Side-chain replacements in a minibinder against a WXG100 family protein

The surface covered by the binder was a long, mostly hydrophobic strip of helix, bordered by polar and charged side chains and including a loop that carries an exposed tryptophan. It belonged to a WXG100 family type VII secretion target from Bacillota. The binder, 76 residues long, lay along it as two helices joined by a loop.

Target sequence: MAIMNFNYNQAIRQADQIDSAAGELLNTANRQLQTTLESVAACWNGDASAQFISYCRTVQEDIRREAGKLQDLARRIRQVARIIREAEERARELQRQREAAAAAAAAAAAEQKGNFSSGGGSFSGGGGGGSF

Starting binder sequence: MALRRILRSIERFRIRIRFKKRLIEAILALSEKNGDPDPKAEEAVEEVLDLIDKFYFRLTDVREEIEKFIRDNFRR

All structures and outcomes here were computed, with a predicted interface score standing in for an assay. Each round altered the binder and was compared with the running best, initially the starting design.

Round 1. V62T, in the binder's second helix, was far inferior by the score. The valine had rested against target L70, and with threonine the complex could not be modelled with confidence. The two side chains are nearly the same size, so the likely cost was bringing a hydroxyl into a nonpolar contact.

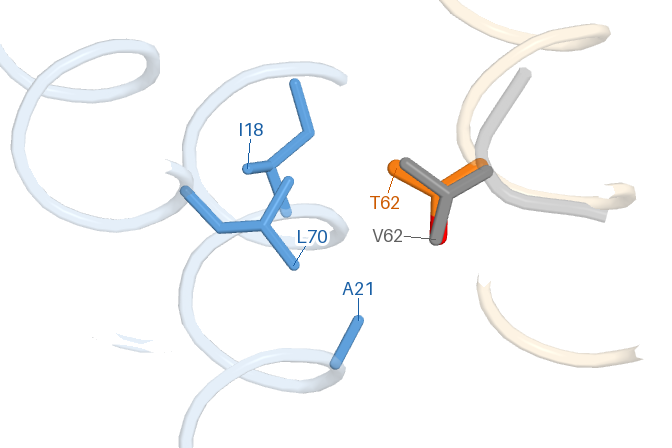
Binder V62T near target I18, A21 and L70, with the old side chain in gray, the new one in orange and target residues in blue. These views use one predicted model apiece and draw its polar contacts as dashes; the discussion ignores those that don't recur across predictions.

Round 2. With V48A, also in the second helix, predicted affinity decreased. The valine had filled a hollow lined by target L33, T36, L37, F52 and C56, whereas alanine reached only F52. Binder L51 gained a contact with target T28, and binder D72 a hydrogen bond to target Q14, but these apparently could not offset an underfilled hollow.

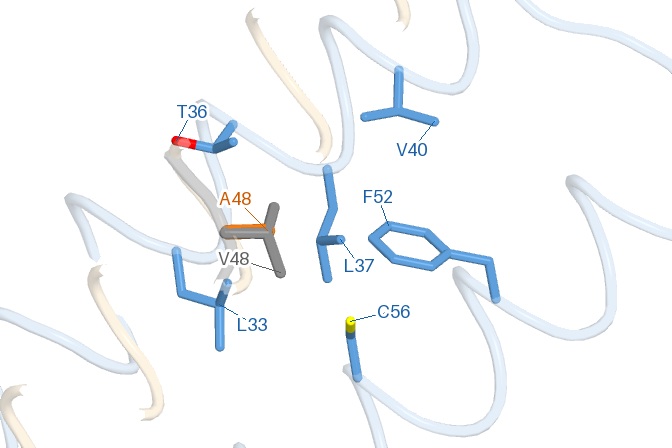
Binder V48A among target L33, T36, L37, V40, F52 and C56.

Round 3. One helical turn along, L51V brought a large decrease in predicted affinity. The leucine had lain across target Q32 and L33, and the variant gave no reliable binding mode. Valine is shorter and less at home in a helix, and either property could have mattered.

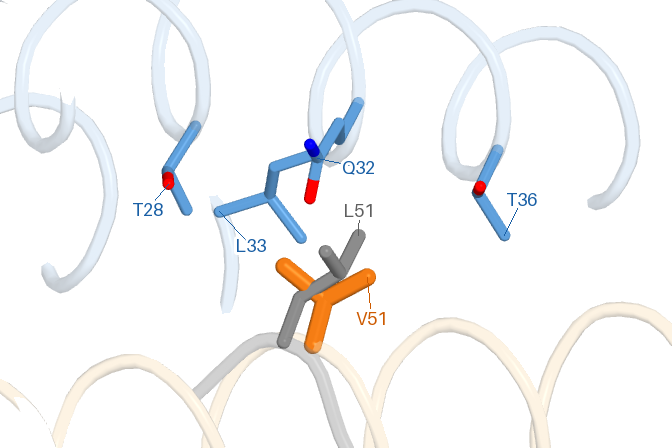
Binder L51V with target T28, Q32, L33 and T36.

Round 4. E65Y, in the second helix, proved inferior by the score. The glutamate had only grazed target Q17, yet with tyrosine the binder's placement became uncertain. So slight a contact did not explain the result.

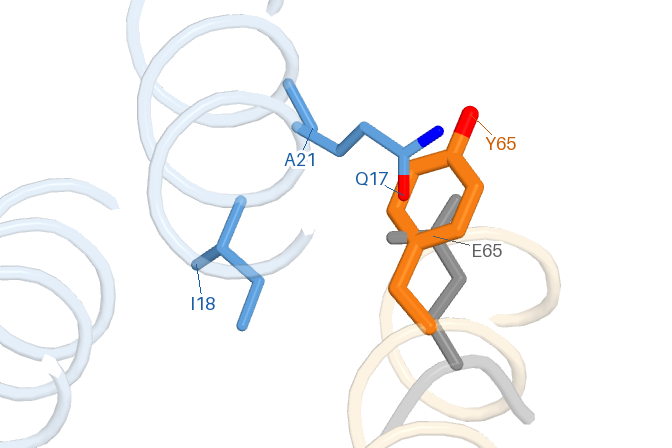
Binder E65Y beside target Q17, I18 and A21.

Round 5. The first-helix replacement F13Y sharply decreased predicted affinity. The phenylalanine ring had sat against target I63 and the flanking D62 and E66. No trustworthy complex emerged with tyrosine, which suggested that the added hydroxyl lacked room or a well-placed partner, despite the acidic residues nearby.

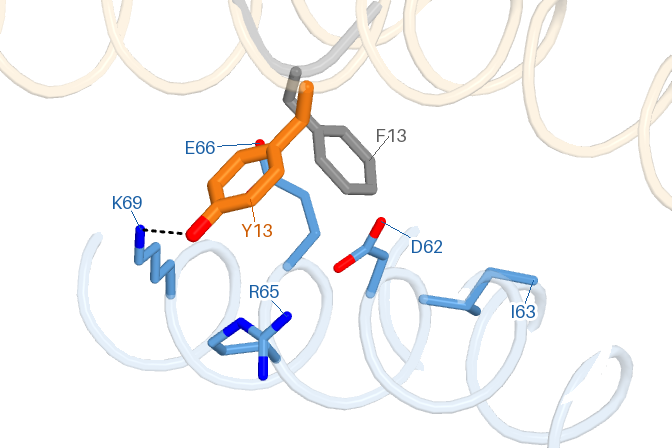
Binder F13Y with target D62, I63, R65, E66 and K69.

Round 6. V48W was inferior to the running best by the score. Tryptophan kept the valine's contacts with target L33, T36 and C56 and reached V59, but gave up L37 and F52. Binder I27, K40 and F55 also parted from target Q51, C43 and T28, respectively, as though the bulky ring had disturbed the fit around it.

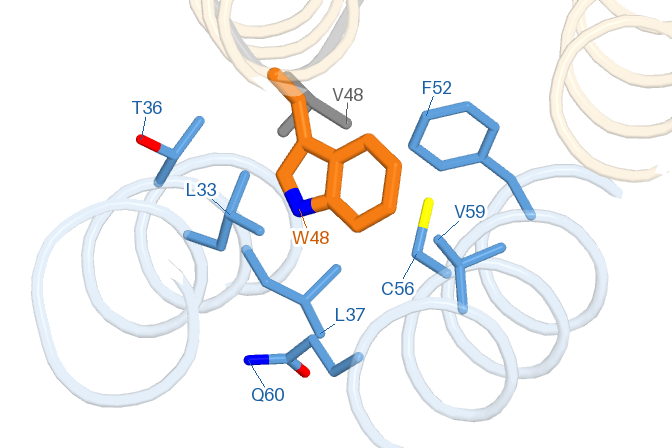
Binder V48W amid target L33, T36, L37, F52, C56, V59 and Q60.

Round 7. Predicted affinity decreased steeply with V48L. Where valine had nestled among target L33, T36, L37, F52 and C56, leucine left the model unable to place the binder securely. Smaller and larger side chains had now both fallen short, implying that the hollow matched valine's compact, branched shape. Size alone did not explain why leucine fared worse than tryptophan.

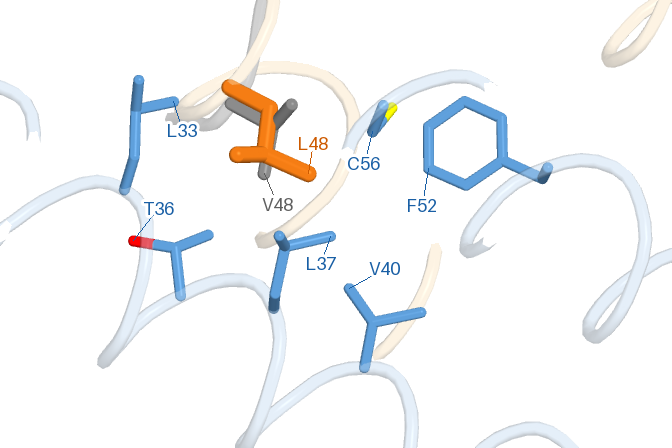
Binder V48L surrounded by target L33, T36, L37, V40, F52 and C56.

Round 8. L28T, late in the first helix, decreased predicted affinity. The leucine had leaned on the rings of target W44 and F52, while the shorter, more polar threonine made no lasting contact. The binder shifted, its L23 meeting target Y55 and its A44 meeting target V40, as its F13 left target I63 and its K20 left target T58 and V59. The leucine therefore seemed to help hold the whole helix in place.

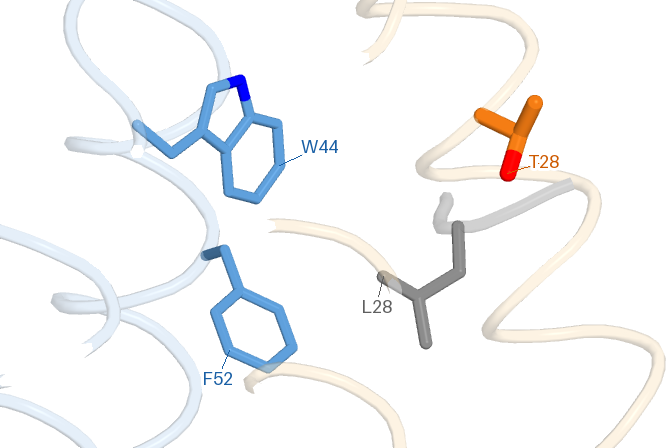
Binder L28T next to target W44 and F52.

Round 9. R75W, in the binder's C-terminal tail, left predicted affinity essentially unchanged and was not kept. The arginine had touched target M4, but the tryptophan found no stable partner, and binder F55 lost its contact with target T28. The tail contact probably contributed little.

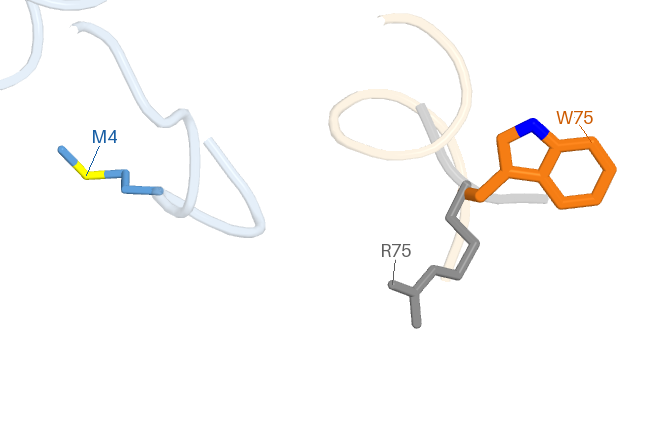
Binder R75W near target M4.

Round 10. Together, F55Y and F74Y in the second helix were inferior by the score. Binder F55 had contacted target T28, L33 and I63; the tyrosine kept T28 and reached L25 but left the others. Position 74 went from resting on target I3 to merely brushing it, and binder I24, V45 and V48 lost target Y55, V40 and L37, respectively. A hydroxyl may have displaced a ring from its nonpolar seat, but neither replacement could be blamed alone.

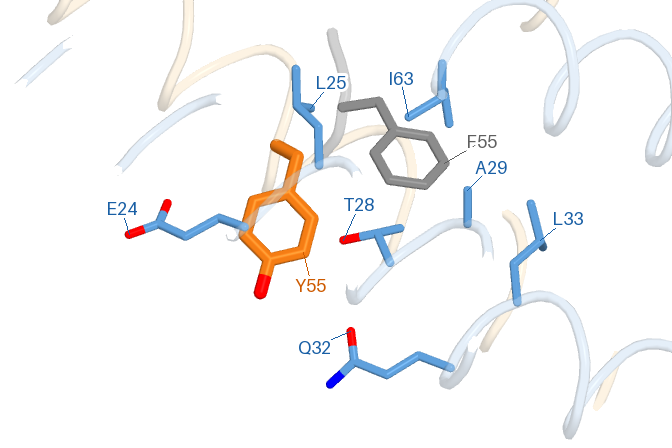
Binder F55Y with target E24, L25, T28, A29, Q32, L33 and I63.

Round 11. K20I, in the first helix, increased predicted affinity and became the running best. The lysine had formed a hydrogen bond to target T58 and a salt bridge to D62 while touching V59. Isoleucine gave up the polar interactions and settled against Y55 and V59. Binder I6 also gained target K69 and L70, and binder S9 hydrogen-bonded to target E66, although binder I24 lost target C56. Covering the hydrophobic patch was apparently worth more than the salt bridge, perhaps because charged groups pay heavily for shedding water.

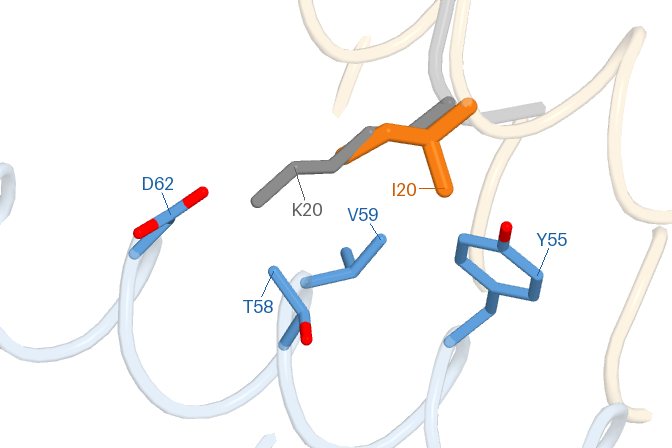
Binder K20I with target Y55, T58, V59 and D62.

Round 12. R58Q, in the second helix, was superior by the score and was carried forward with K20I. The arginine had paired with target E24 and touched L25. Glutamine kept L25 and exchanged the salt bridge for a hydrogen bond to T28. Binder L59 now reached target L25 too, while binder I6 lost target K69 and L70, and binder I10 lost a backbone hydrogen bond to target E66. The shorter, neutral side chain may have let this stretch of helix sit closer.

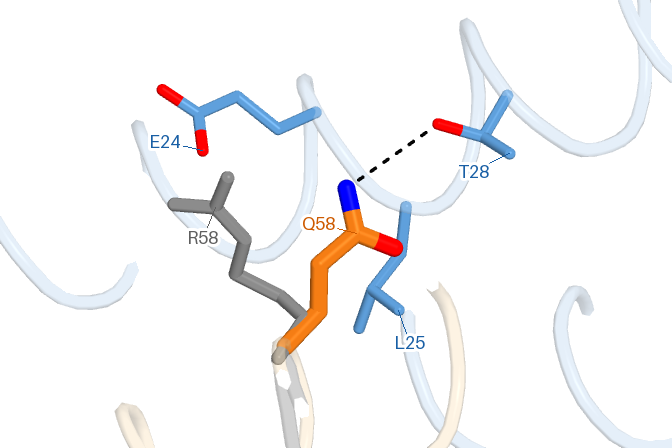
Binder Q58 from the R58Q replacement, with target E24, L25 and T28.

Round 13. A large decrease in predicted affinity followed K54E, in the second helix. The lysine had donated a hydrogen bond to target Q32, whereas glutamate only skimmed T28. Loss of that bond was a plausible cause, and the new negative charge may also have been unwelcome on the same side as target E24.

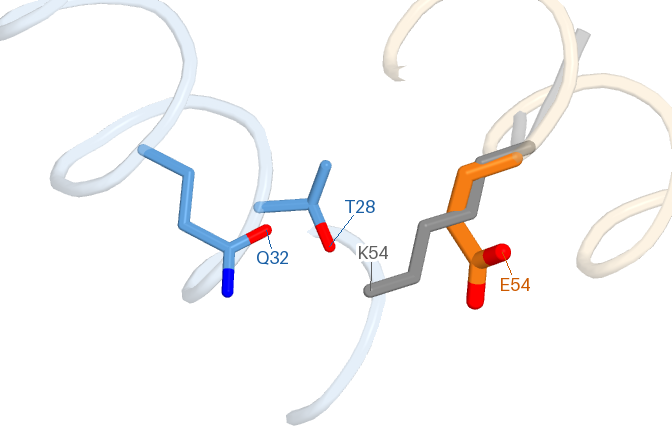
Binder K54E beside target T28 and Q32.

Round 14. F55T was about level with the running best by the score and was not adopted. The ring by then spanned target T28, A29, L33, V59 and I63, of which threonine kept only I63. Binder L28, D36 and V48 lost target F52, W44 and L33, respectively, while the contacts of binder I6 and I10 lost in round 12 returned. Those gains may have compensated, but the ring was evidently less necessary than its broad footprint suggested.

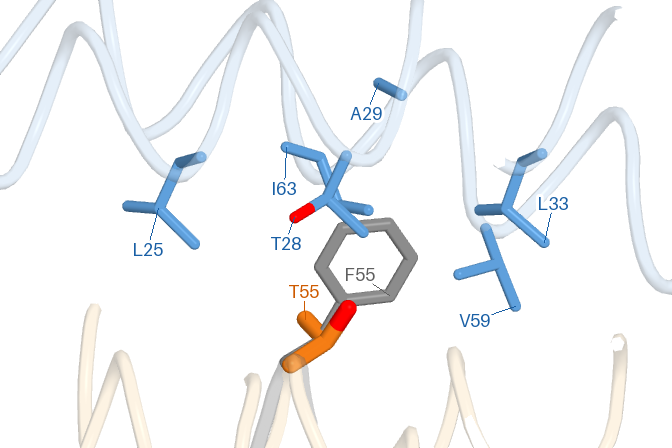
Binder F55T with target L25, T28, A29, L33, V59 and I63.

Round 15. The combination of I6G in the first helix and L59F in the second was far inferior by the score. Glycine abandoned the isoleucine's contact with target L73. Phenylalanine kept target L25 and added I63 and E66, and binder L3 gained target I77, but binder Q58 lost its hydrogen bond to target T28. Glycine may have loosened the first helix, or the ring may have crowded the second; the pairing left this unresolved.

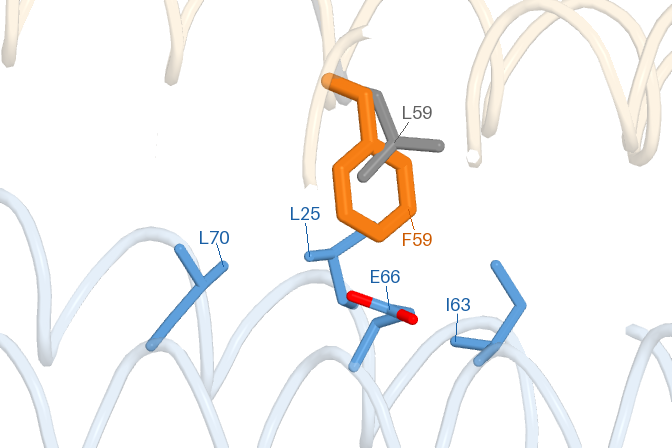
Binder L59F with target L25, I63, E66 and L70.

Round 16. Predicted affinity decreased greatly with V45S, early in the second helix. The valine had been tucked among target V40, W44 and F52, and serine retained only F52. Binder I27 gained target F52, but binder D36 came away from target W44. A small polar group probably left this hydrophobic corner poorly filled.

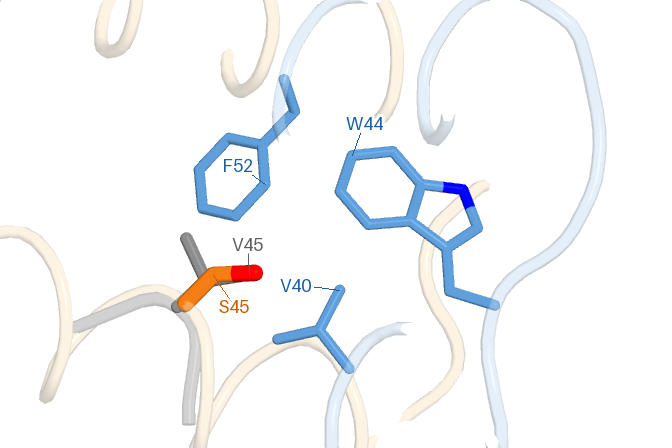
Binder V45S among target V40, W44 and F52.

Round 17. L59R, in the second helix, was much inferior by the score. The leucine had met target L25, and the arginine variant yielded no dependable arrangement of the chains. Even with target E66 nearby, a long charged side chain seemed ill suited to a site bordered by L25, I63 and L70. Crowding could account for both this result and round 15.

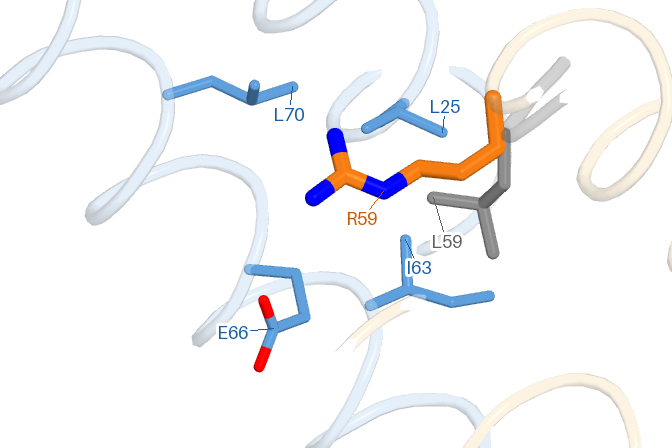
Binder L59R near target L25, I63, E66 and L70.

Round 18. With A2P at the start of the first helix and E47K in the second, predicted affinity increased, and both entered the running best. The alanine had made no consistent contact, and the proline only just reached target R76. Lysine lay against target T36 as the glutamate had. Binder Q58 gained a hydrogen bond to the backbone of target E24, and binder R16 no longer sat close to the like-charged target R65. These indirect changes may have helped, but the gain could not be assigned to either replacement.

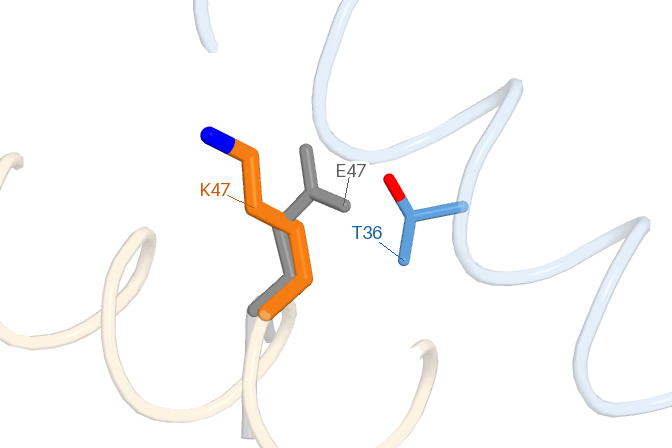
Binder E47K alongside target T36.

Round 19. L23F and L28M, both in the first helix, together decreased predicted affinity by a wide margin. Binder L23 had rested on target Y55, but phenylalanine held no contact there, and methionine at position 28 kept target W44 while losing F52. Binder D36 and D38 left target W44, although binder A41 gained it and binder A44 gained target V40. Losing F52 echoed round 8, but the two replacements shared the result.

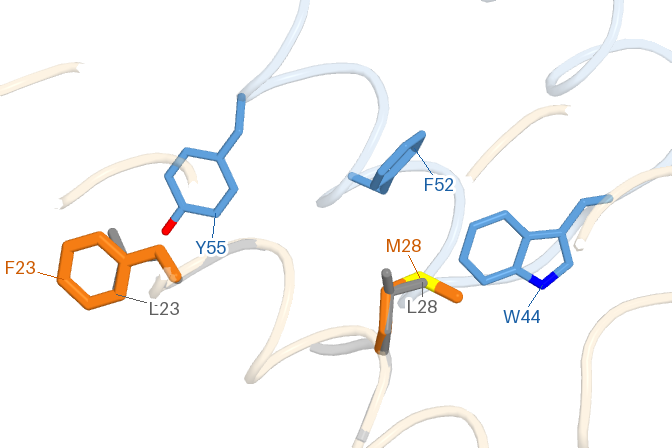
Binder L23F and L28M with target W44, F52 and Y55.

The best design overall was that of round 18, carrying A2P, K20I, E47K and R58Q. It was far superior to the starting design by the score, and its interface was predicted with confidence.

Final binder sequence: MPLRRILRSIERFRIRIRFIKRLIEAILALSEKNGDPDPKAEEAVEKVLDLIDKFYFQLTDVREEIEKFIRDNFRR

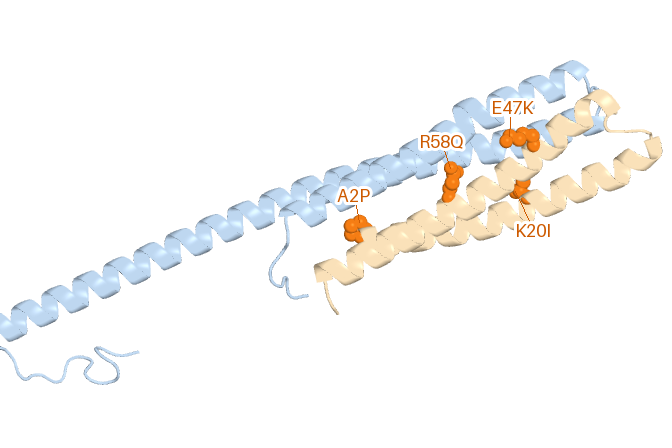
The whole final complex, with the target in pale blue, the binder in pale orange and side chains that differ from the start as orange spheres.

The predictions favored closely fitted hydrophobic side chains along the target's strip. Around target V40, W44 and F52, that meant binder L28 and V45, with V48 in the adjoining hollow. Further along, they favored binder L51 against target Q32 and L33, I20 against V59, L59 against L25, F13 against I63 and V62 against L70. At the polar margin, the preferred binder residues were hydrogen-bond donors, K54 for target Q32 and the neutral Q58 for target T28. The salt bridges from positions 20 and 58 were dispensable in the models, and positions 55 and 75 each tolerated a very different side chain. P2 and K47 were supported only as a pair.

By the same predictions, the changes to avoid were hydroxyls at binder positions 13, 28, 45 and 62, a shorter side chain at 51, glutamate at 54, arginine at 59, tyrosine at 65, and either shrinking or enlarging V48.